# Shaping a nanobody against a DUF1062 protein

The target is a DUF1062 domain-containing protein from the Terrabacteria group, possibly one domain of it: MAFANPKNSIRRCKLSYTNRDENSNTPNESFKVIRKCSVCGKKSIFVNSNKFRVNANGNRIDIWLIYQCRKCKHTYNLTIYERLKKDTLSLELYTSFMENDETLAREYGTDKSIFVKNKAVIDMSSKGGR

The starting binder is a nanobody, numbered sequentially along its chain: QVQLVESGGGLVQAGGSLRLSCAASGFTYRINIMAWYRQAPGKEREWVAAIKVASGSTKYADSVKGRFTISRDNAKNTVYLQMNSLKPEDTAVYYCYVLSRRGYWGQGTQVTVSA

A model of the two together, with the target as the first chain:
Amino acid sequence: MAFANPKNSIRRCKLSYTNRDENSNTPNESFKVIRKCSVCGKKSIFVNSNKFRVNANGNRIDIWLIYQCRKCKHTYNLTIYERLKKDTLSLELYTSFMENDETLAREYGTDKSIFVKNKAVIDMSSKGGR
Amino acid sequence: QVQLVESGGGLVQAGGSLRLSCAASGFTYRINIMAWYRQAPGKEREWVAAIKVASGSTKYADSVKGRFTISRDNAKNTVYLQMNSLKPEDTAVYYCYVLSRRGYWGQGTQVTVSA
């Protein structure tokens, strides 16, 4: 799974805005996922829990990013690394995943390639009270 | 083709400074972590420093805290390691590491610190 691109900026919209002032330090928000929740029995919005699941087996490590149904908290785990070789992770890096480094987890939630890999449907709708 | 090209290694006297660079190219997936590792003769490769690419957050091994600084050029996929107050025990081959879709290693650059 790919790590976040180094950009803190947001992609420009080509429509009516030719000058996007997104060089600010505003953090990118994690994508949300639309998915049928097996507990709720209907389509629901899943949000980034900012937690990883990590499983070490021999010299290979699997890492998932945990998404949760907004309503019932049922989990949906997105694979970010599958059979990652142990020797490519120091103890310090492995610990960052094990201890749920929330900034790192949020950053993974901004990587579209994770959702493509998992065949997940990103919720492109506006959020907030509107 | 993914490529990691390290540069900036060399011979320096104790107390001196060096700046290592690692230029990353050919990645089709987002780079999430860039890091430096080192391996001294007869020792296991050890982690030195890492930077989370999106936030710029950094972390260091205890043995280098306060002396080494990892940084990244926001405009390109290049990571740096500024090494100050070098000691003979910092002598090692330094490897660039990138965690993208998987882990990728550079070929390494030699740093030698003479007494």
């Amino acid at each position: 799974m790919a790590f976040a691109n180094p950009k803190n900026s947001i992609r420009r919209c080509k429509l009516s805005y030719t000058n996007r002032d997104e060089n600010s330090n505003t953090p990118n928000e994690s994508f949300k996922v639309i998915r049928k929740c097996s507990v709720c029995g209907k389509k629901s919005i899943f949000v980034n829990s900012n937690k990883f699941r990590v499983n070490a087996n021999g010299n290979r490590i699997d890492i998932w990013l945990i998404y949760q149904c907004r309503k019932c908290k049922h989990t949906y785990n997105l694979t970010i690394y599958e059979r990652l070789k142990k020797d490519t992770l120091s103890l310090e890096l492995y610990t960052s995943f094990m201890e749920n480094d929330e900034t790192l987890a949020r950053e993974y939630g901004t990587d579209k390639s994770i959702f493509v890999k998992n065949k997940a449907v990103i919720d492109m709708s506006s959020k907030g009270g509107r | 083709q993914v490529q990691l090209v390290e540069s900036g290694g060399g011979l320096v006297q104790a107390g001196g400074s060096l700046r290592l660079s690692c230029a990353a190219s050919g990645f089709t997936y987002r780079i999430n972590i860039m890091a430096w590792y080192r391996q001294a003769p007869g020792k296991e490769r050890e982690w030195v420093a890492a930077i989370k690419v999106a936030s710029g957050s950094t972390k260091y091994a205890d043995s280098v805290k306060g002396r080494f600084t990892i940084s990244r050029d926001n405009a390109k996929n290049t990571v740096y390691l500024q090494m100050n107050s070098l000691k003979p025990e910092d002598t090692a081959v330094y490897y660039c590491y990138v965690l993208s879709r998987r882990g990728y290693w550079g070929q390494g650059t030699q740093v030698t610190v003479s007494a």

The site is a largely helical surface combining hydrophobic target residues (Y81, L93, L104, Y108) with acidic ones (E92, D101, E107, D111). All three binding loops, CDR1 to CDR3, reach it, as does the nanobody's framework.

Every structure and outcome here is computed; no binding has been measured. Each variant is built from, and compared with, the best design so far, called the working design.

## The CDR1 and CDR3 contacts

Problem: Do R to P at position 30 and I to A at position 33 make a better binder?

Solution: No, a far worse one is predicted. Binder R30 forms a salt bridge with target D111 and hydrogen bonds with T110 and E107, while binder I33 rests against target L93 and L104. The variant has no reliable pose, and either loss could be responsible.

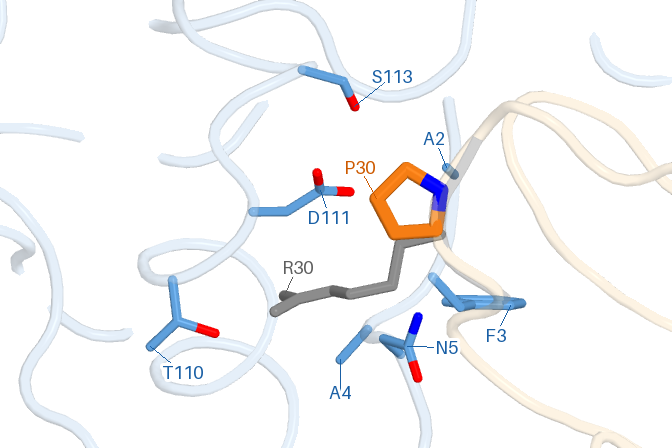
R to P at position 30, overlaid on the earlier pose near target T110 and D111, with the old side chain gray, the new orange and target residues blue. These views use one predicted model apiece and draw its polar contacts as dashes; the description keeps to bonds found in a majority of the models.

Problem: Should I expect S to N at position 100, in CDR3, to boost binding?

Solution: No, expect a steep decline. Binder S100 hydrogen bonds to target Y81 through its backbone. Asparagine could do likewise, yet no dependable pose emerges, so the contacts leave this unexplained.

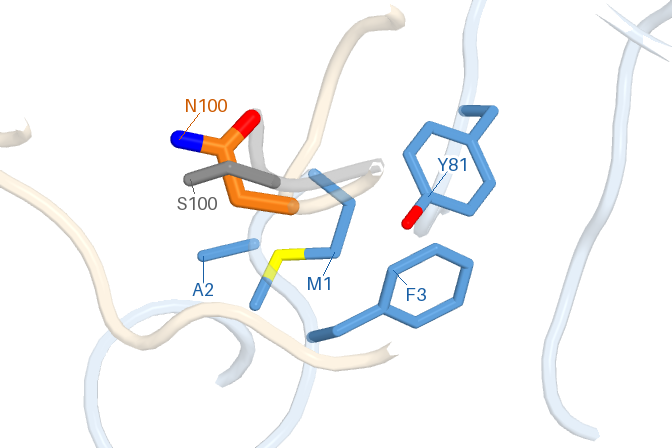
S to N at position 100, overlaid on the earlier pose near target F3 and Y81.

Problem: Is the variant with I to L at position 33 a stronger or weaker binder than the working design?

Solution: Much weaker, by prediction. Leucine is as hydrophobic as isoleucine, but the packing against target L93 and L104 gives way to an uncertain pose. Isoleucine's branching near the backbone may be what fits here.

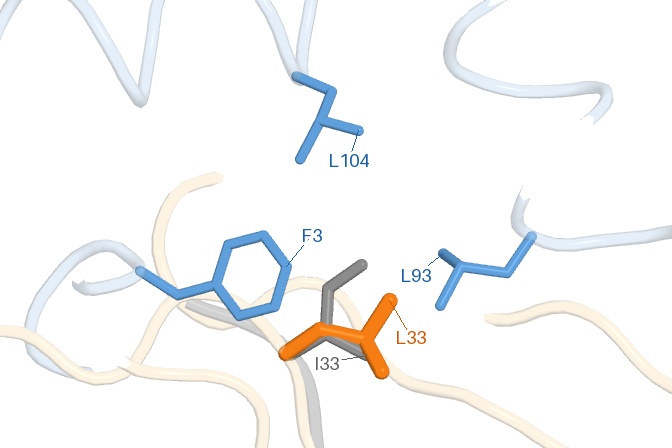
I to L at position 33, overlaid on the earlier pose near target L93 and L104.

Problem: Is I to W at position 31, in CDR1, worth pursuing for binding?

Solution: No, it is predicted to bind worse. Binder I31 has no consistent target contact, and tryptophan leaves the complex poorly defined. The bulky ring may disturb the loop.

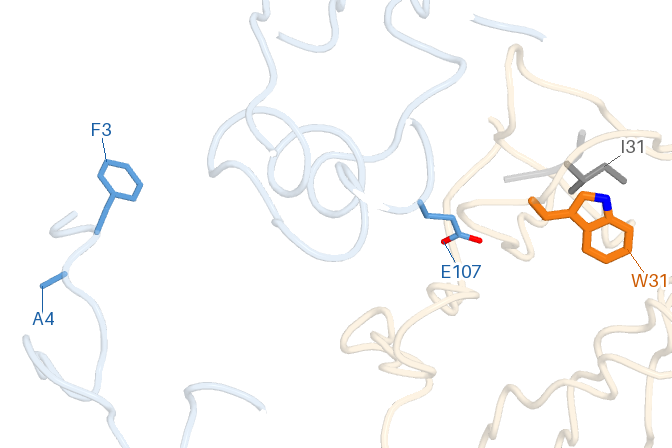
I to W at position 31, with target F3, A4 and E107.

## CDR2 and the surface around target T88

Problem: Do A to D at position 54, in CDR2, and Y to N at position 97, in CDR3, make a better binder?

Solution: No, a far worse one is predicted, with no trustworthy pose. Binder A54 touches target E107, which could repel aspartate. Binder Y97 lies against target T88 and L93 and hydrogen bonds to the T88 backbone, a reach asparagine probably lacks. The two effects cannot be separated.

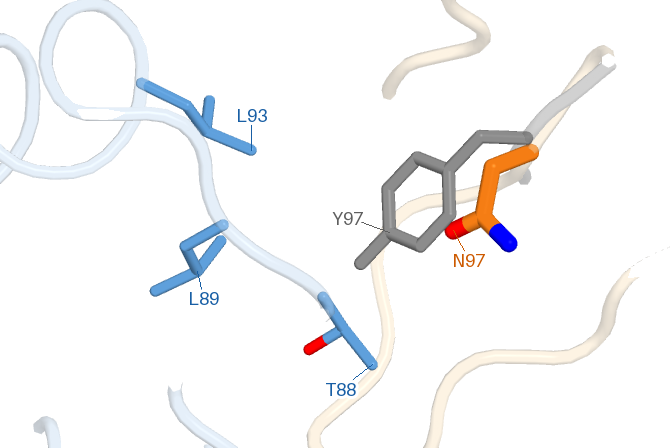
Y to N at position 97, overlaid on the earlier pose near target T88 and L93.

Problem: Should I expect K to R at position 52 and A to Q at position 54 to boost binding?

Solution: Yes, a boost is predicted, and both substitutions enter the working design. Binder R52 keeps lysine's salt bridge with target D101 and its packing on L104, and adds a hydrogen bond to S96. Binder Q54 still touches target E107. The pose moves, parting binder I33 from target L104 and binder L99 from target F97. Arginine's extra hydrogen-bond donors plausibly help, but neither substitution earns the credit alone.

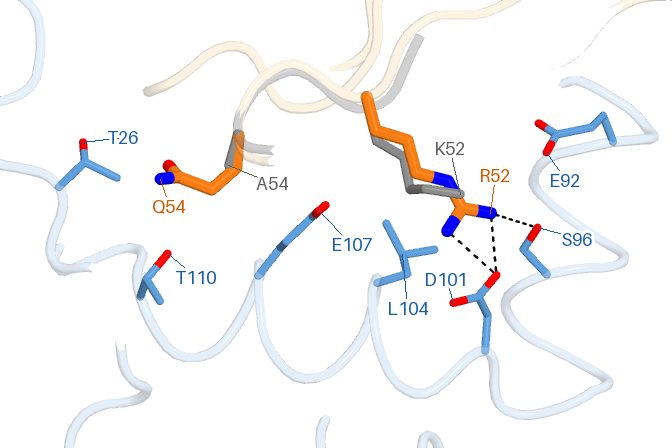
K to R at position 52 and A to Q at position 54, with target S96, D101, L104 and E107.

Problem: Does G to D at position 103, in CDR3, give a stronger or weaker binder?

Solution: A much weaker one, in the model. Binder G103 makes no lasting contact, and aspartate leaves the placement uncertain. A negative charge may sit badly near target L84 and D87.

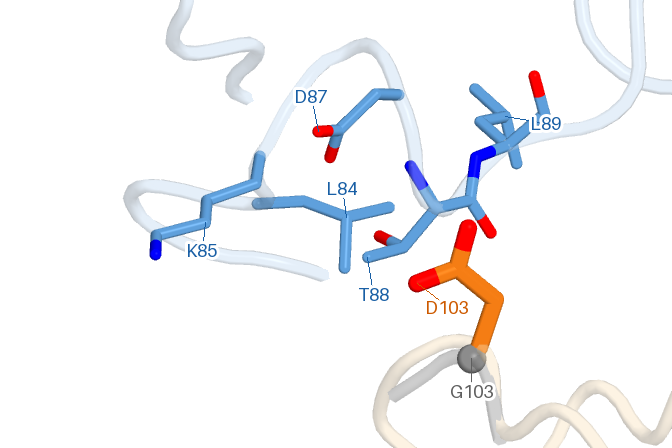
G to D at position 103, overlaid on the earlier pose near target L84, D87 and T88.

Problem: Is G to P at position 103 worth pursuing for binding?

Solution: Yes, it is predicted to bind far better, and it joins the working design. Where glycine offered nothing, proline nestles against target L84 and T88, and binder Y37 gains a hydrogen bond to the target S90 backbone. The compact ring probably both fills a gap and stiffens CDR3.

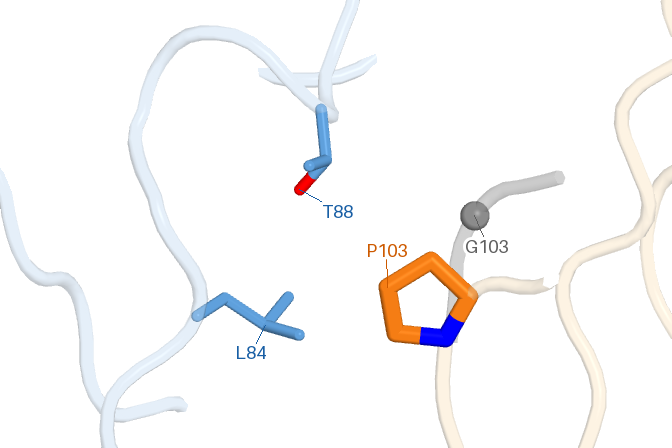
G to P at position 103, with target L84 and T88.

Problem: Do K to F at position 59, in CDR2, and Y to F at position 97 make a better binder?

Solution: No, a far worse one is predicted. Binder F59 touches target E92 as lysine did, but without a complementary charge. Binder F97 still meets target T88 but lacks the hydroxyl that bonded to its backbone. Binder Y37 takes up that bond in a shifted pose, apparently without compensating.

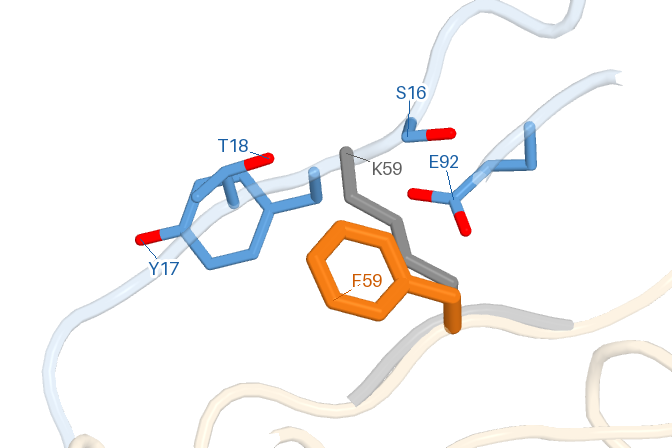
K to F at position 59 near target E92, with the old binder overlaid on the new pose.

## CDR1 and CDR2 along the acidic patch

Problem: Should I expect Y to G at position 29, in CDR1, to boost binding?

Solution: Yes, a boost is likely, and the working design keeps it. Binder Y29 touches target S113, whereas glycine has no regular contact. A close approach between two positive charges, binder R101 and target K117, also disappears. That relief, or a freer loop, may outweigh the lost packing.

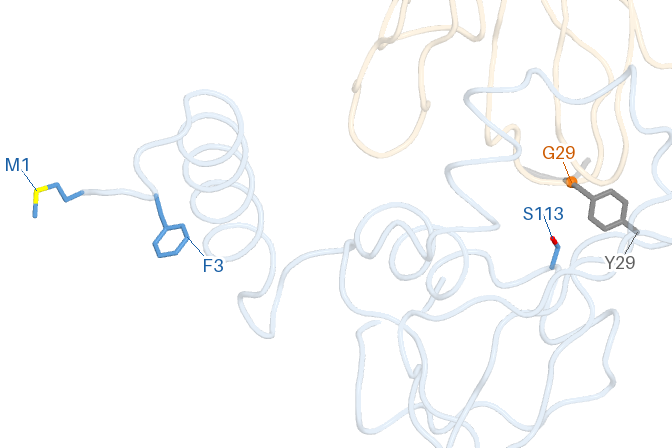
Y to G at position 29, with target F3 and S113.

Problem: Does R to N at position 52 give a stronger or weaker binder?

Solution: A much weaker one is predicted. Short, neutral asparagine loses arginine's bonds to target D101 and S96 and only grazes L104 and E107. As the binder shifts, its R30 and N32 lose bonds to target D111, and its S55 loses one to target E107. Position 52 seems to anchor its neighbours.

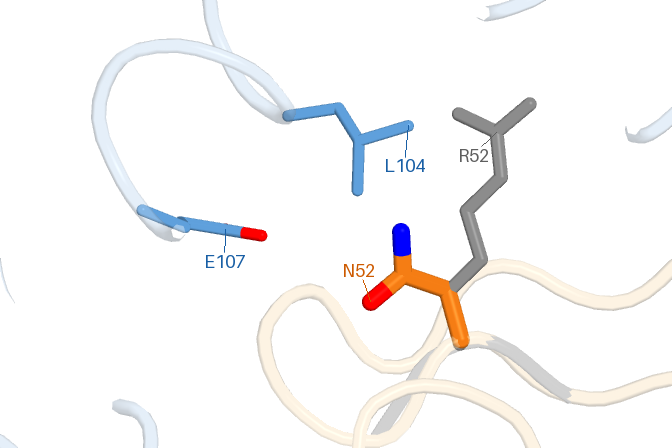
R to N at position 52 near target L104 and E107, with the old binder overlaid on the new pose.

Problem: Is N to D at position 32 worth pursuing for binding?

Solution: No, it is expected to bind far worse. Binder N32 lies against target Y108 and hydrogen bonds to D111. Aspartate, which yields no credible pose, probably replaces that bond with repulsion between two acids.

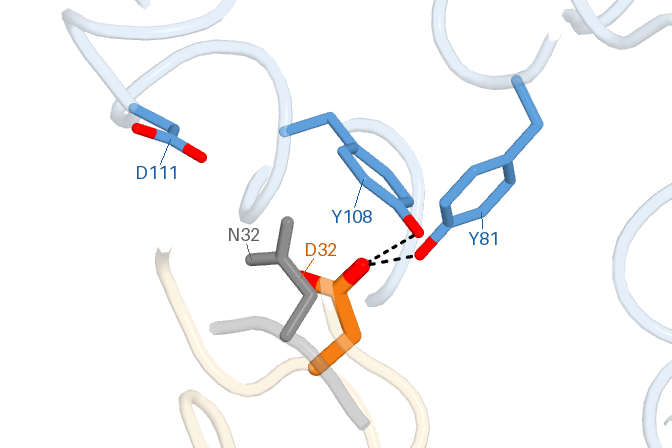
N to D at position 32, with target Y108 and D111.

Problem: Do S to L at position 55 and S to D at position 57, both in CDR2, make a better binder?

Solution: No, a far worse one is predicted. Leucine touches target T103 and E107 and keeps the backbone hydrogen bond to E107, but loses serine's side-chain bond. Position 57 makes no stable contact either way. Binder N32 also loses its bond to target D111, and binder R52 lets go of target S96 and L104. Either substitution could be the cause.

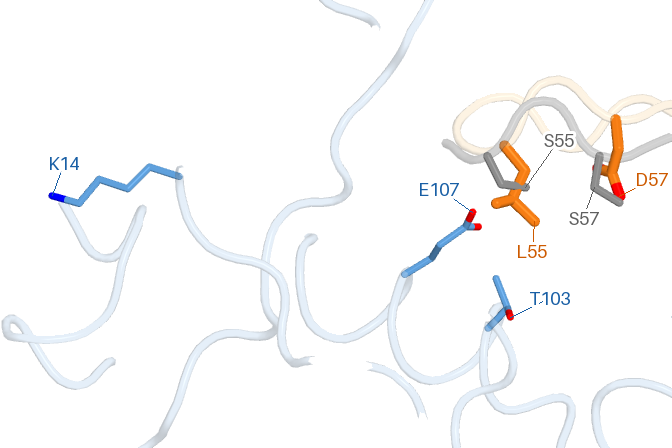
S to L at position 55 and S to D at position 57, with target K14, T103 and E107.

Problem: Should I expect R to K at position 52 and Y to W at position 97 to boost binding?

Solution: No, expect a steep decline. Binder R52's hold on target S96, D101 and L104 and binder Y97's bond to target T88 give way to an unresolved pose. Lysine is tolerated in the starting design, so suspicion falls on the bulky tryptophan, though it is not tested alone.

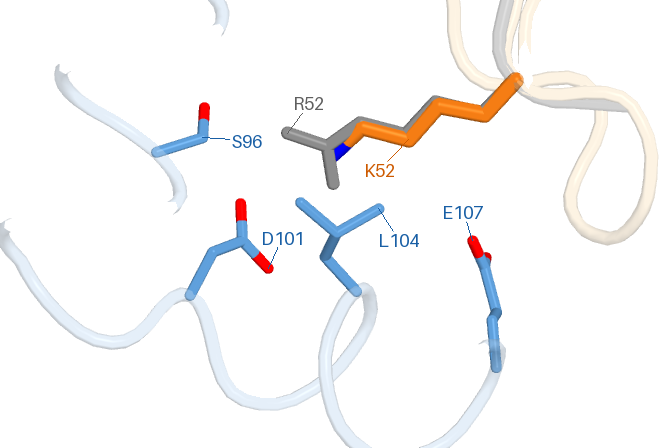
R to K at position 52, overlaid on the earlier pose near target S96, D101 and L104.

Problem: Do R to P at position 30 and N to P at position 32 give a stronger or weaker binder?

Solution: A much weaker one, by prediction. In a shifted pose the prolines touch target E107, D111, L104 and Y108, and binder L99 gains target L93 and F97. However, the salt bridge and hydrogen bonds from both positions vanish. Packing seems a poor replacement on this acidic surface.

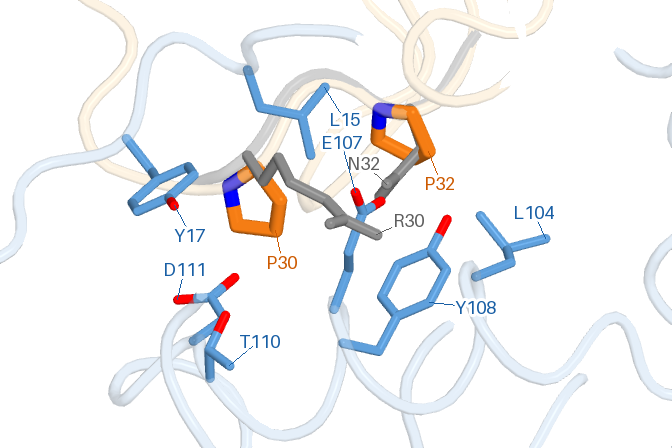
R to P at position 30 and N to P at position 32 near target Y108 and D111, with the old binder overlaid on the new pose.

Problem: Is R to Y at position 52 worth pursuing for binding?

Solution: No, it is predicted to bind far worse. Tyrosine hydrogen bonds to target S96 and D101 and touches T103 and L104, but cannot form arginine's salt bridge. The pose changes, with binder K59 pairing with target D101 and binder N32 losing its bond to target D111. As with asparagine, the missing positive charge may be the problem.

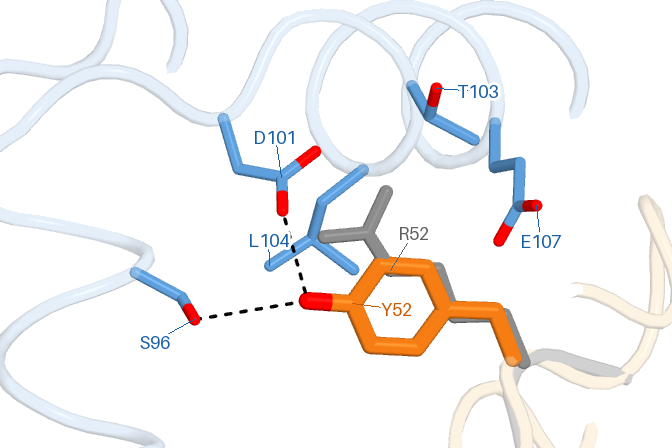
R to Y at position 52 near target S96 and D101, with the old binder overlaid on the new pose.

## Target E107 and T88

Problem: Do S to T at position 55 and Y to I at position 97 make a better binder?

Solution: No, a far worse one is predicted. Threonine touches target E107 without either of serine's hydrogen bonds, and isoleucine only brushes target T88, whose backbone bond passes to binder Y37. In the altered pose, binder R52 loses target S96 and binder L99 loses target Y81. Both substitutions remove hydrogen bonds, so both may contribute.

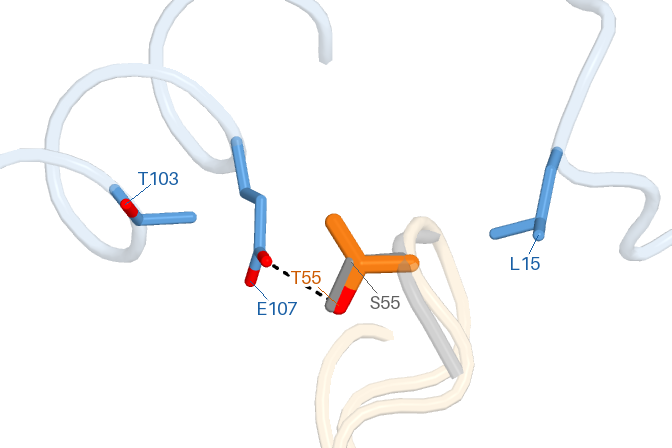
S to T at position 55 near target T103 and E107, with the old binder overlaid on the new pose.

Problem: Should I expect P to L at position 103 to boost binding?

Solution: No, expect a steep decline. Leucine touches target L84 and T88 just as proline does, but the pose moves and binder R30 loses its salt bridge with target D111. This suggests that proline's compactness or rigidity matters beyond its hydrophobicity.

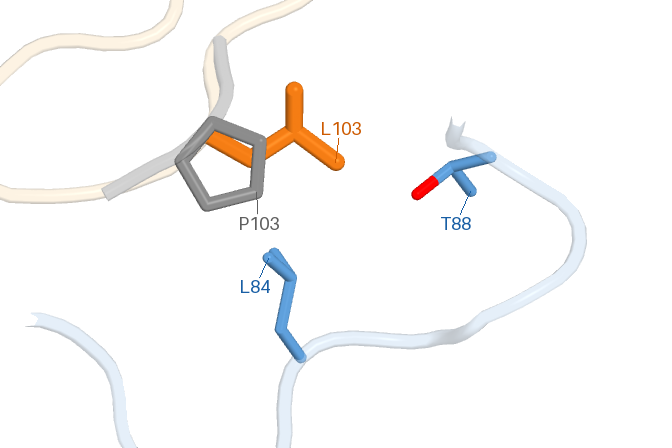
P to L at position 103 near target L84 and T88, with the old binder overlaid on the new pose.

## The whole interface

The best design carries Y to G at position 29, K to R at position 52, A to Q at position 54 and G to P at position 103. It is predicted to bind far better than the starting design, with a confidently modelled interface.

Its sequence is: QVQLVESGGGLVQAGGSLRLSCAASGFTGRINIMAWYRQAPGKEREWVAAIRVQSGSTKYADSVKGRFTISRDNAKNTVYLQMNSLKPEDTAVYYCYVLSRRPYWGQGTQVTVSA

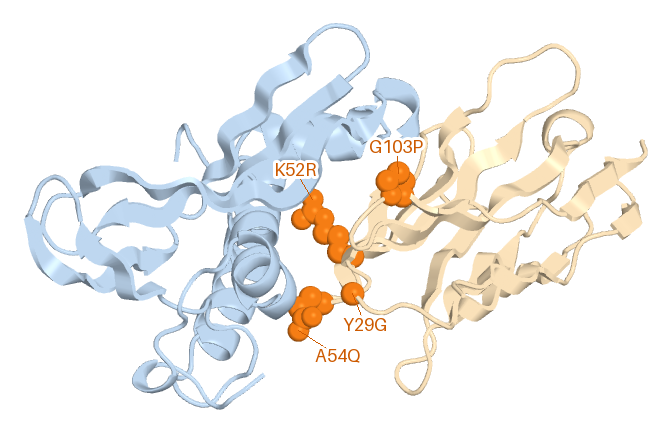
The final complex, target pale blue and binder pale orange, with side chains that differ from the start as orange spheres.

Along the acidic patch, the predictions favor positive charges and hydrogen-bond donors: binder R52 facing target D101 and S96, binder R30 and N32 facing target D111, and binder S55 facing target E107. On the hydrophobic side, they favor close fits: binder I33 against target L93, binder P103 against target L84 and T88, and binder Y97 bonding to the target T88 backbone. They also favor keeping serine at binder position 100 and using glycine at 29. The evidence for binder positions 30, 54, 55 and 97 is less direct, since these change only in pairs.

The predictions argue against aspartate at binder positions 32 and 103, neutral residues at 52, tryptophan at 31 and leucine at 33 or 103. More broadly, they disfavor trading this interface's salt bridges and hydrogen bonds for packing alone.